Q: What is the target, and where is its site?

A: It is the sulfur carrier subunit of molybdopterin synthase, from Actinomycetes. The site spans a strand, a helix and nearby loops. All structures and binding outcomes here are computed, not measured.

Q: The target sequence is: MQLTIRYFAAARAAAGRDENVVTIDESSTLGELELVLAHGNPALAQVLERSSYLRDEIAVRDRSAPLGPCRILDVLPPFAGG

The starting nanobody, numbered sequentially like the target, is: QVQLVESGGGLVQAEGSLRLSCLVSGDLGIVFYMGWYRQAPGKQREFVARIERYGSINYADSVRGRFTISKDNSKKTLYLQMGSLQPEDTAVYYCRLHQLISYWGQGTQVTVSS

Computed backbone of the complex, before any changes:
Amino acid sequence: MQLTIRYFAAARAAAGRDENVVTIDESSTLGELELVLAHGNPALAQVLERSSYLRDEIAVRDRSAPLGPCRILDVLPPFAGG
Amino acid sequence: QVQLVESGGGLVQAEGSLRLSCLVSGDLGIVFYMGWYRQAPGKQREFVARIERYGSINYADSVRGRFTISKDNSKKTLYLQMGSLQPEDTAVYYCRLHQLISYWGQGTQVTVSS
């Protein structure tokens, strides 16, 4: 499937882009995707580790579960408290 | 792209042994696991064994203690050492490599006769 990943806030800054598209199986997990997206980018890896995710606007609770069919994944880092 | 080629299948008598090989070629990104699956005629493809990225190994209960999965990174080859073979192990054996998508080989036939 083709999955659009949209980066917000600190994730956008670390990724250096607003979005990208990946080809991924429905059986692949969010955890696997995180490692691929952050490969060679330690700043993004740190942000993704702390981020929440929306899969087609629904929160992802389990990073080890298969993604299933989806079109859009939103990367939502936490707001920094200072 | 990644390509997988299995070899080492054949006809063997019960209680015999075989070693399957899976040669991996192509541009490898992050590999989350590699493994072996098998499909007997008229049955669904079933899990046999896998090696995960950080070395964790898992086996199906039906082969635990008889089969050993291993890899040689320098040769880009995954192995399945099969011992104490029984007629019910007869199947086409497939190599799998999982990145964000899975790659599969064409399979190699293993036939165990009584």

Mutations are always in the nanobody. What does His98Arg, in CDR3, do?

A: His98 has no assignable contacts, since the starting design has no reliable pose. The mutant scores above it and becomes the current lead. Arg98 forms a salt bridge with target Glu32 and a hydrogen bond to Ser27, so its long, positive side chain probably anchors the loop.

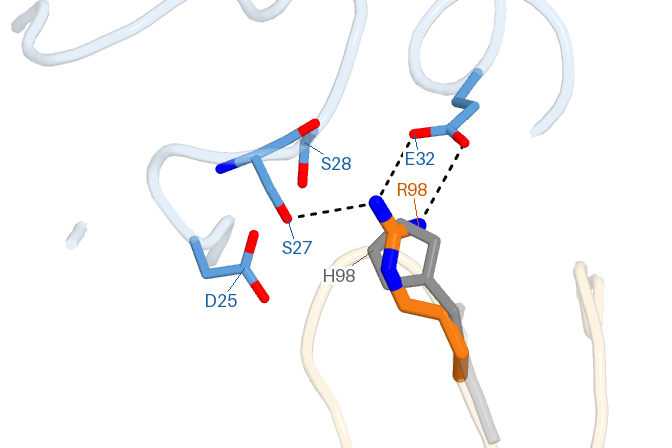
His98Arg, with the old side chain gray, the new one orange, and target Asp25, Ser27, Ser28 and Glu32 blue. Throughout, dashed lines are the polar contacts of just the one model drawn; the description keeps to bonds found in a majority of the models.

Q: What about Phe32Tyr, Leu100Ile and Ser102Leu together?

A: Phe32, in CDR1, rests against target Glu32 and Val36. Leu100 packs against target Ile24, Glu32, Leu33 and Val36, while its backbone hydrogen-bonds to Asp25's backbone and to Ser28. Ser102 grazes target Asp25. Predicted binding is far weaker, with no dependable pose. An added hydroxyl or altered branching may spoil the fit.

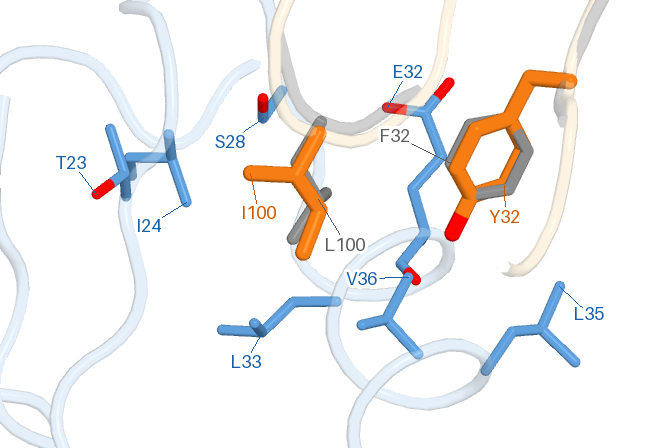
Leu100Ile and Phe32Tyr overlaid on the lead's pose, near target Ile24, Glu32 and Val36.

Q: And Glu52Leu, Gln99Thr and Ile101Val?

A: Glu52 and Gln99 make no lasting contact, while Ile101 lies along target Thr23, Ile24 and Asp25. Predicted affinity is essentially unchanged, so the current lead stays. Val101 keeps those contacts, suggesting a smaller branched residue suffices, and Thr99 brushes target Ser28. Ser102 gains a backbone hydrogen bond to target Asp25, while Arg98 loses its bond to Ser27.

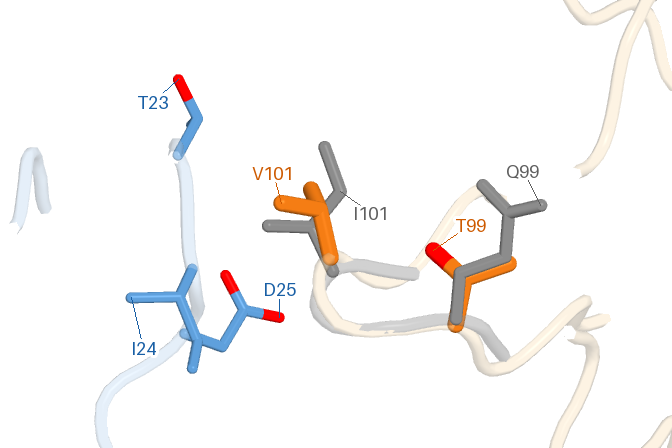
Ile101Val and Gln99Thr, with target Thr23, Ile24 and Asp25.

Q: How do Phe32Asn, Arg98Thr and Leu100Tyr fare?

A: They replace both residues packing around target Glu32, plus its salt-bridge partner. The variant scores far below the current lead and has no convincing pose. Lost charge, lost hydrophobic surface or crowding could each be responsible.

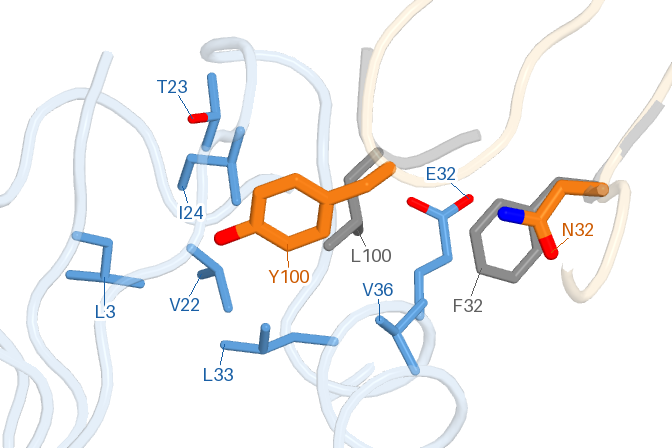
Leu100Tyr and Phe32Asn overlaid on the lead's pose, near target Ile24, Glu32 and Val36.

Q: What does Phe32Leu do alone?

A: It removes the ring lying on target Glu32 and Val36. The design comes out far behind in the prediction, without a settled pose. Since leucine is also hydrophobic, the ring's size and flat shape probably matter.

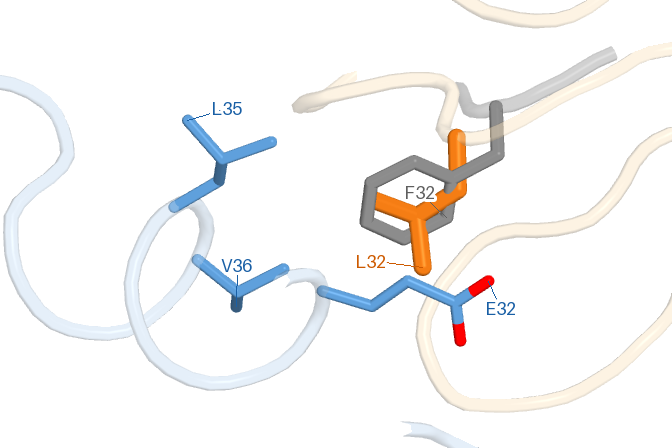
Phe32Leu, with target Glu32, Leu35 and Val36.

Q: What about Ile30Tyr, Phe32Ile and Leu100Gly?

A: Ile30 packs against target Leu35, Val36 and His39, so all three original residues meet Val36 on the helix. Predicted affinity is much lower, and no pose is trustworthy. Glycine removes Leu100's side chain, though losing Phe32's ring might be enough.

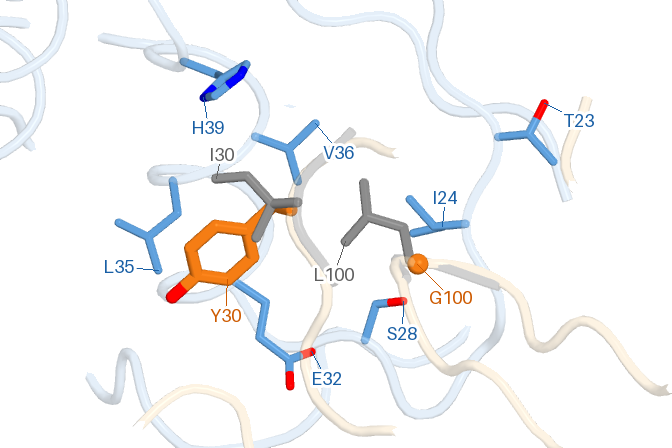
Leu100Gly and Ile30Tyr overlaid on the lead's pose, near target Ile24, Val36 and His39.

Q: Suppose the step is Phe32Tyr, Ile101Tyr and Ser102Tyr.

A: The originals touch the target's helix, its strand and, lightly, Asp25, respectively. This scores well below the current lead, with its placement uncertain. Three tyrosines may be too bulky, but their effects cannot be separated.

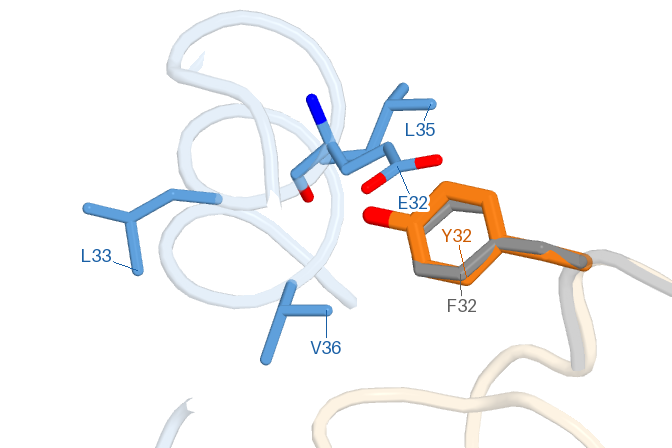
Phe32Tyr overlaid on the lead's pose, near target Glu32, Leu35 and Val36.

Q: And Ile101Glu alone?

A: Ile101 covers target Thr23, Ile24 and Asp25. Predicted binding is much weaker, and no clear pose emerges. Glutamate likely sacrifices hydrophobic packing while bringing a negative charge near target Asp25.

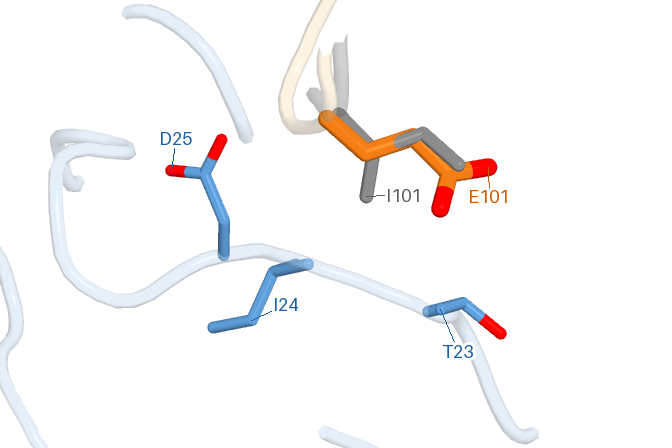
Ile101Glu overlaid on the lead's pose, beside target Thr23, Ile24 and Asp25.

Q: What happens with Ile30Phe, Phe32Met and Ile101Phe?

A: Ile30 and Phe32 sit on the target's helix, and Ile101 on its strand. The trio comes out far behind in the prediction, lacking a credible pose. All three remain hydrophobic, which suggests that shape matters too.

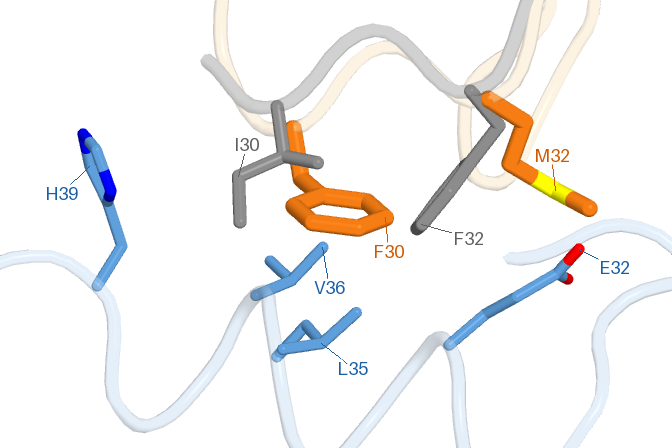
Phe32Met and Ile30Phe overlaid on the lead's pose, near target Glu32, Val36 and His39.

Q: What does Tyr33Glu do?

A: Tyr33, in CDR1, has no consistent contact with the target. Predicted affinity is higher, making this the current lead. Glu33 has no consistent contact either. Ser102 gains its backbone bond to target Asp25 and Arg98 loses its bond to Ser27, but the same exchange brings no benefit in step three, so the contacts leave this gain unexplained.

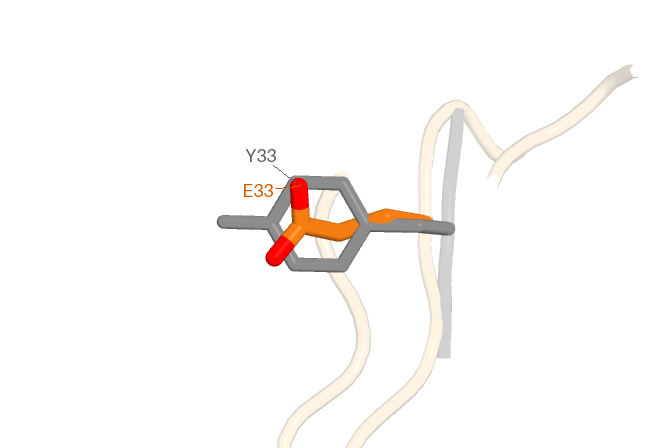
Tyr33Glu, with no target residue close enough to draw.

Q: How about Tyr54Trp, Arg98Gly and Ile101Pro?

A: Tyr54, in CDR2, skims target Leu35, Arg98 pairs with target Glu32, and Ile101 lies on the strand. The variant scores far below the current lead, with no reliable pose. Glycine cannot form the salt bridge, and proline may distort CDR3.

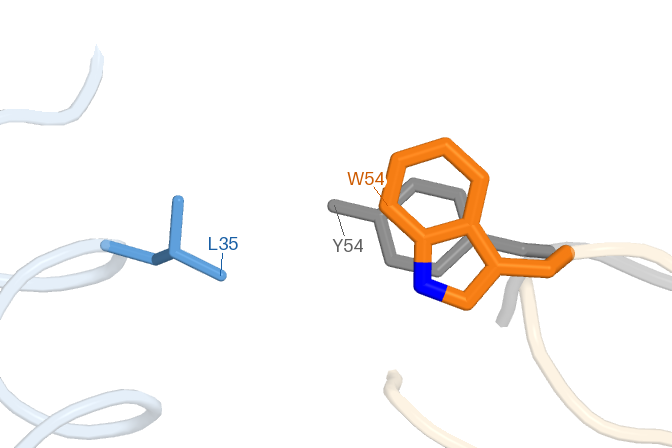
Tyr54Trp overlaid on the lead's pose, near target Leu35.

Q: What if Arg98His restores the starting residue?

A: It replaces the partner of target Glu32. Predicted binding is far weaker, and the pose becomes uncertain again. Histidine is shorter and mostly neutral, so this single mutation supports the salt bridge's importance.

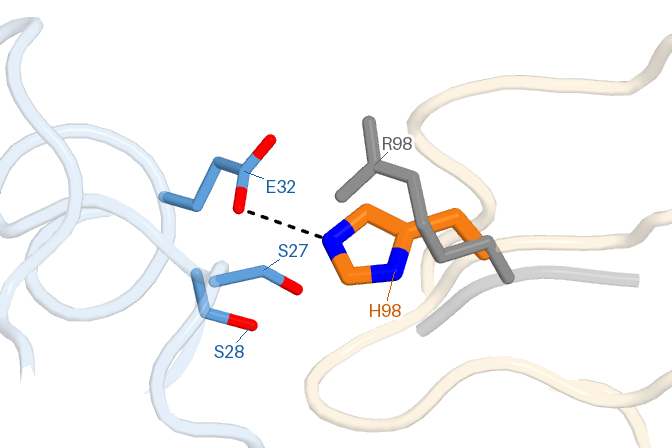
Arg98His, with target Ser27, Ser28 and Glu32.

Q: And Glu52Leu, Tyr54Asn and Ile101Val?

A: Glu52 has no regular contact, Tyr54 just reaches target Leu35, and Ile101 packs along the strand. The combination comes out ahead in the prediction and becomes the current lead. Val101 preserves the packing, while Leu52 and Asn54 make no lasting contact. Two of these mutations appear in the neutral third step, which hints at Asn54, but the other residues differ too, so the cause stays open.

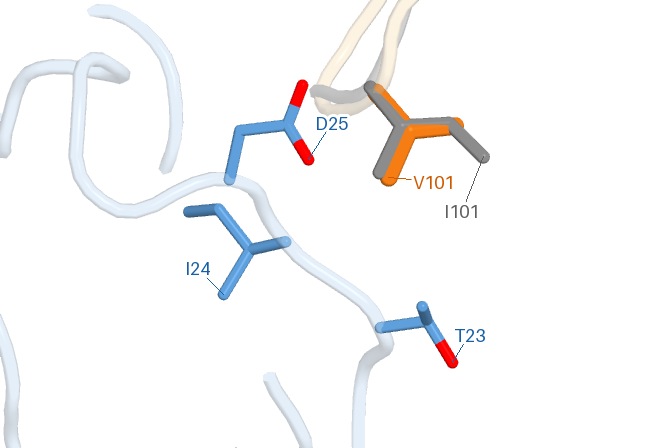
Ile101Val, with target Thr23, Ile24 and Asp25.

Q: What about Phe32Tyr, Leu100Lys and Val101Leu?

A: Phe32 touches the target's helix, Val101 its strand, and Leu100 both. Predicted affinity is far lower, with no dependable pose. Lysine may put a charge among target Ile24, Leu33 and Val36, although Tyr32 also accompanies large losses in earlier steps.

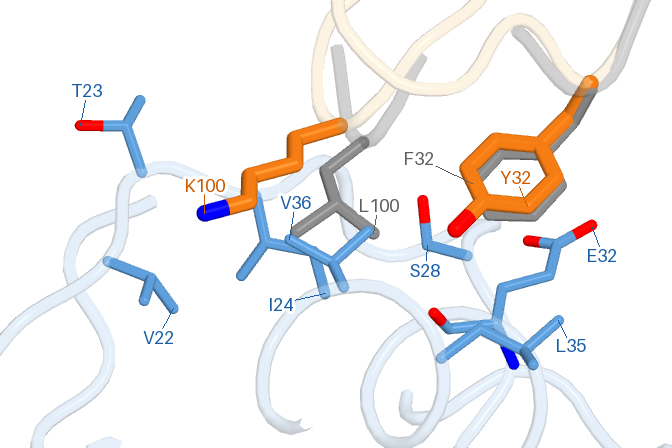
Leu100Lys and Phe32Tyr overlaid on the lead's pose, near target Ile24, Glu32 and Val36.

Q: How do Leu28Thr, Met34Ile and Gln99Thr compare?

A: Leu28 and Met34, in CDR1, have no stable target contact, and Gln99 now grazes target Ser28. This design scores above the current lead and replaces it. Thr99 grazes the same residue, and the other two still make no stable contact. An effect on loop shape is possible, but the contacts offer no explanation.

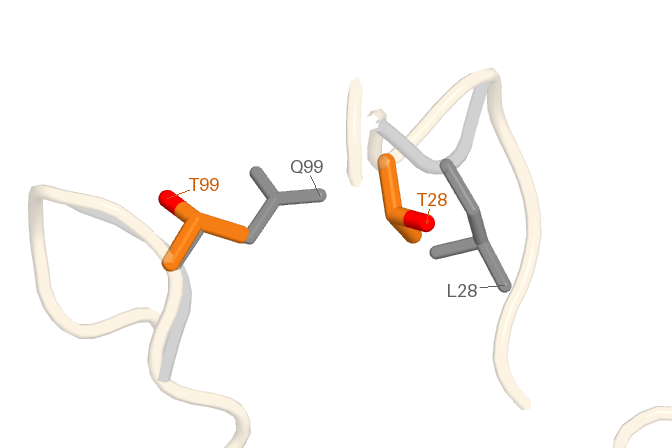
Gln99Thr and Leu28Thr, with no target residue near enough to draw.

Q: And Arg98Lys, Leu100Arg and Val101Leu?

A: The originals supply the salt bridge, the central packing and the strand contact. Predicted binding is much weaker. Lys98 keeps the bridge to target Glu32 and bonds to Ser27, Arg100 bonds to target Thr23's backbone, and the nanobody's Arg96 pairs with target Asp25. However, position 100 loses target Glu32, Leu33 and Ser28, Leu101 loses Asp25, and Ile30 loses Val36 and His39. The added polar bonds apparently cannot make up for the lost packing.

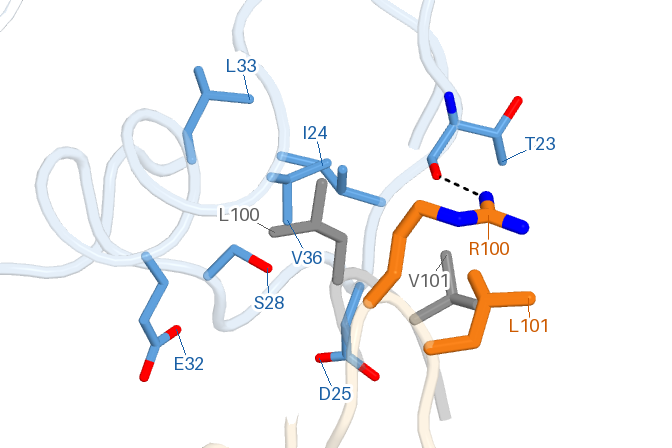
Leu100Arg and Val101Leu, with target Thr23, Ile24, Asp25, Leu33 and Val36.

Q: What do Ile30Val, Phe32Trp and Arg98Ile do?

A: Ile30 and Phe32 cover the target's helix, where Arg98 pairs with Glu32. The variant comes out well behind in the prediction, with no convincing pose. Removing the charge could suffice, so tryptophan and valine cannot be judged individually.

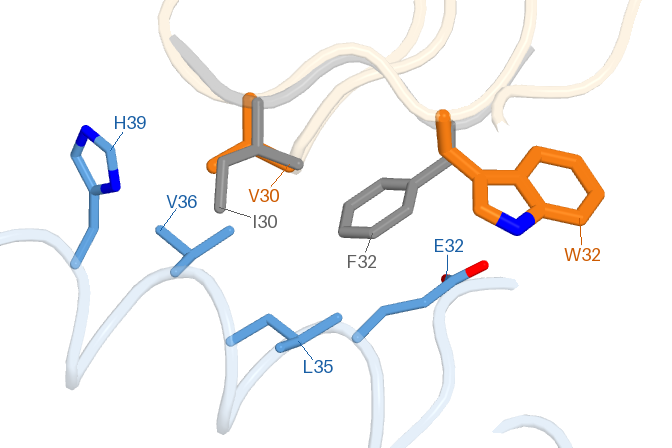
Phe32Trp and Ile30Val overlaid on the lead's pose, near target Glu32, Val36 and His39.

Q: And Ile30Tyr, Arg53His and Leu100Phe?

A: Ile30 lies on the target's helix, Arg53 in CDR2 brushes target Leu35, and Leu100 sits between helix and strand. The result scores far below the current lead and has no settled pose. Rings may crowd the spaces that isoleucine and leucine fill.

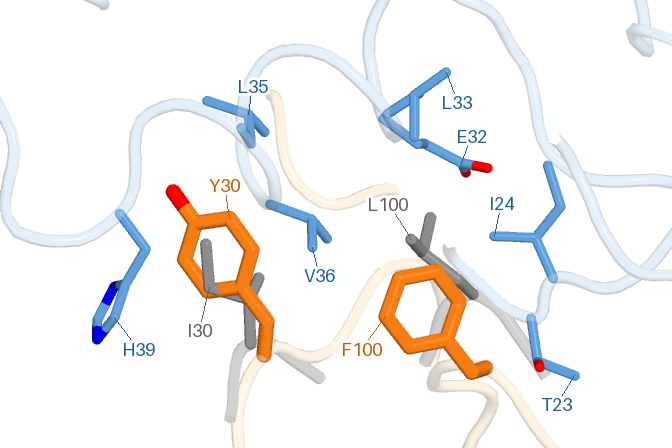
Leu100Phe and Ile30Tyr, with target Ile24, Leu33, Val36 and His39.

Q: Which design is best overall?

A: The one from step fifteen, carrying Leu28Thr, Tyr33Glu, Met34Ile, Glu52Leu, Tyr54Asn, His98Arg, Gln99Thr and Ile101Val. Its predicted binding is far stronger than the starting design's, though confidence in the interface is only moderate.

Its sequence is: QVQLVESGGGLVQAEGSLRLSCLVSGDTGIVFEIGWYRQAPGKQREFVARILRNGSINYADSVRGRFTISKDNSKKTLYLQMGSLQPEDTAVYYCRLRTLVSYWGQGTQVTVSS

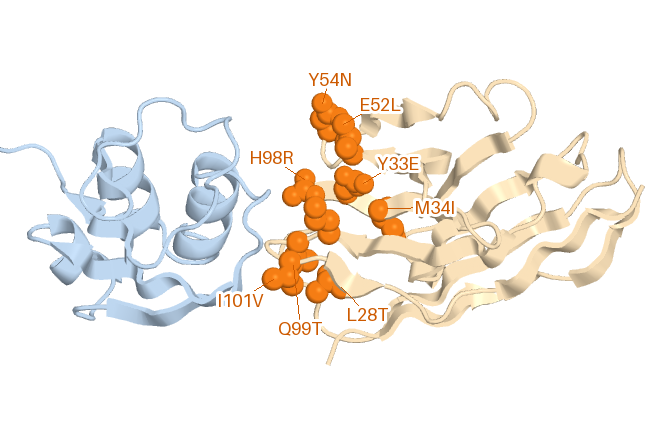
The final complex, with the target pale blue, the nanobody pale orange, and side chains differing from the start as orange spheres.

Q: What does this target want from a binder?

A: The predictions favor a long, positive side chain at nanobody position 98, facing target Glu32, and phenylalanine at 32, against the helix. They favor compact, branched hydrophobic residues at 101, along target Thr23 to Asp25, with valine or isoleucine both serving. Leu100, between strand and helix, and Ile30, on target Leu35, Val36 and His39, look worth keeping, though neither is mutated alone. The backbones of Leu100 and Ser102 hydrogen-bond to target Asp25.

The clearest things to avoid are histidine at 98, leucine at 32 and glutamate at 101. More tentatively, the predictions disfavor rings at 30, 100 or 101 and charge at 100. They favor preserving this core while varying nearby residues that make little or no contact.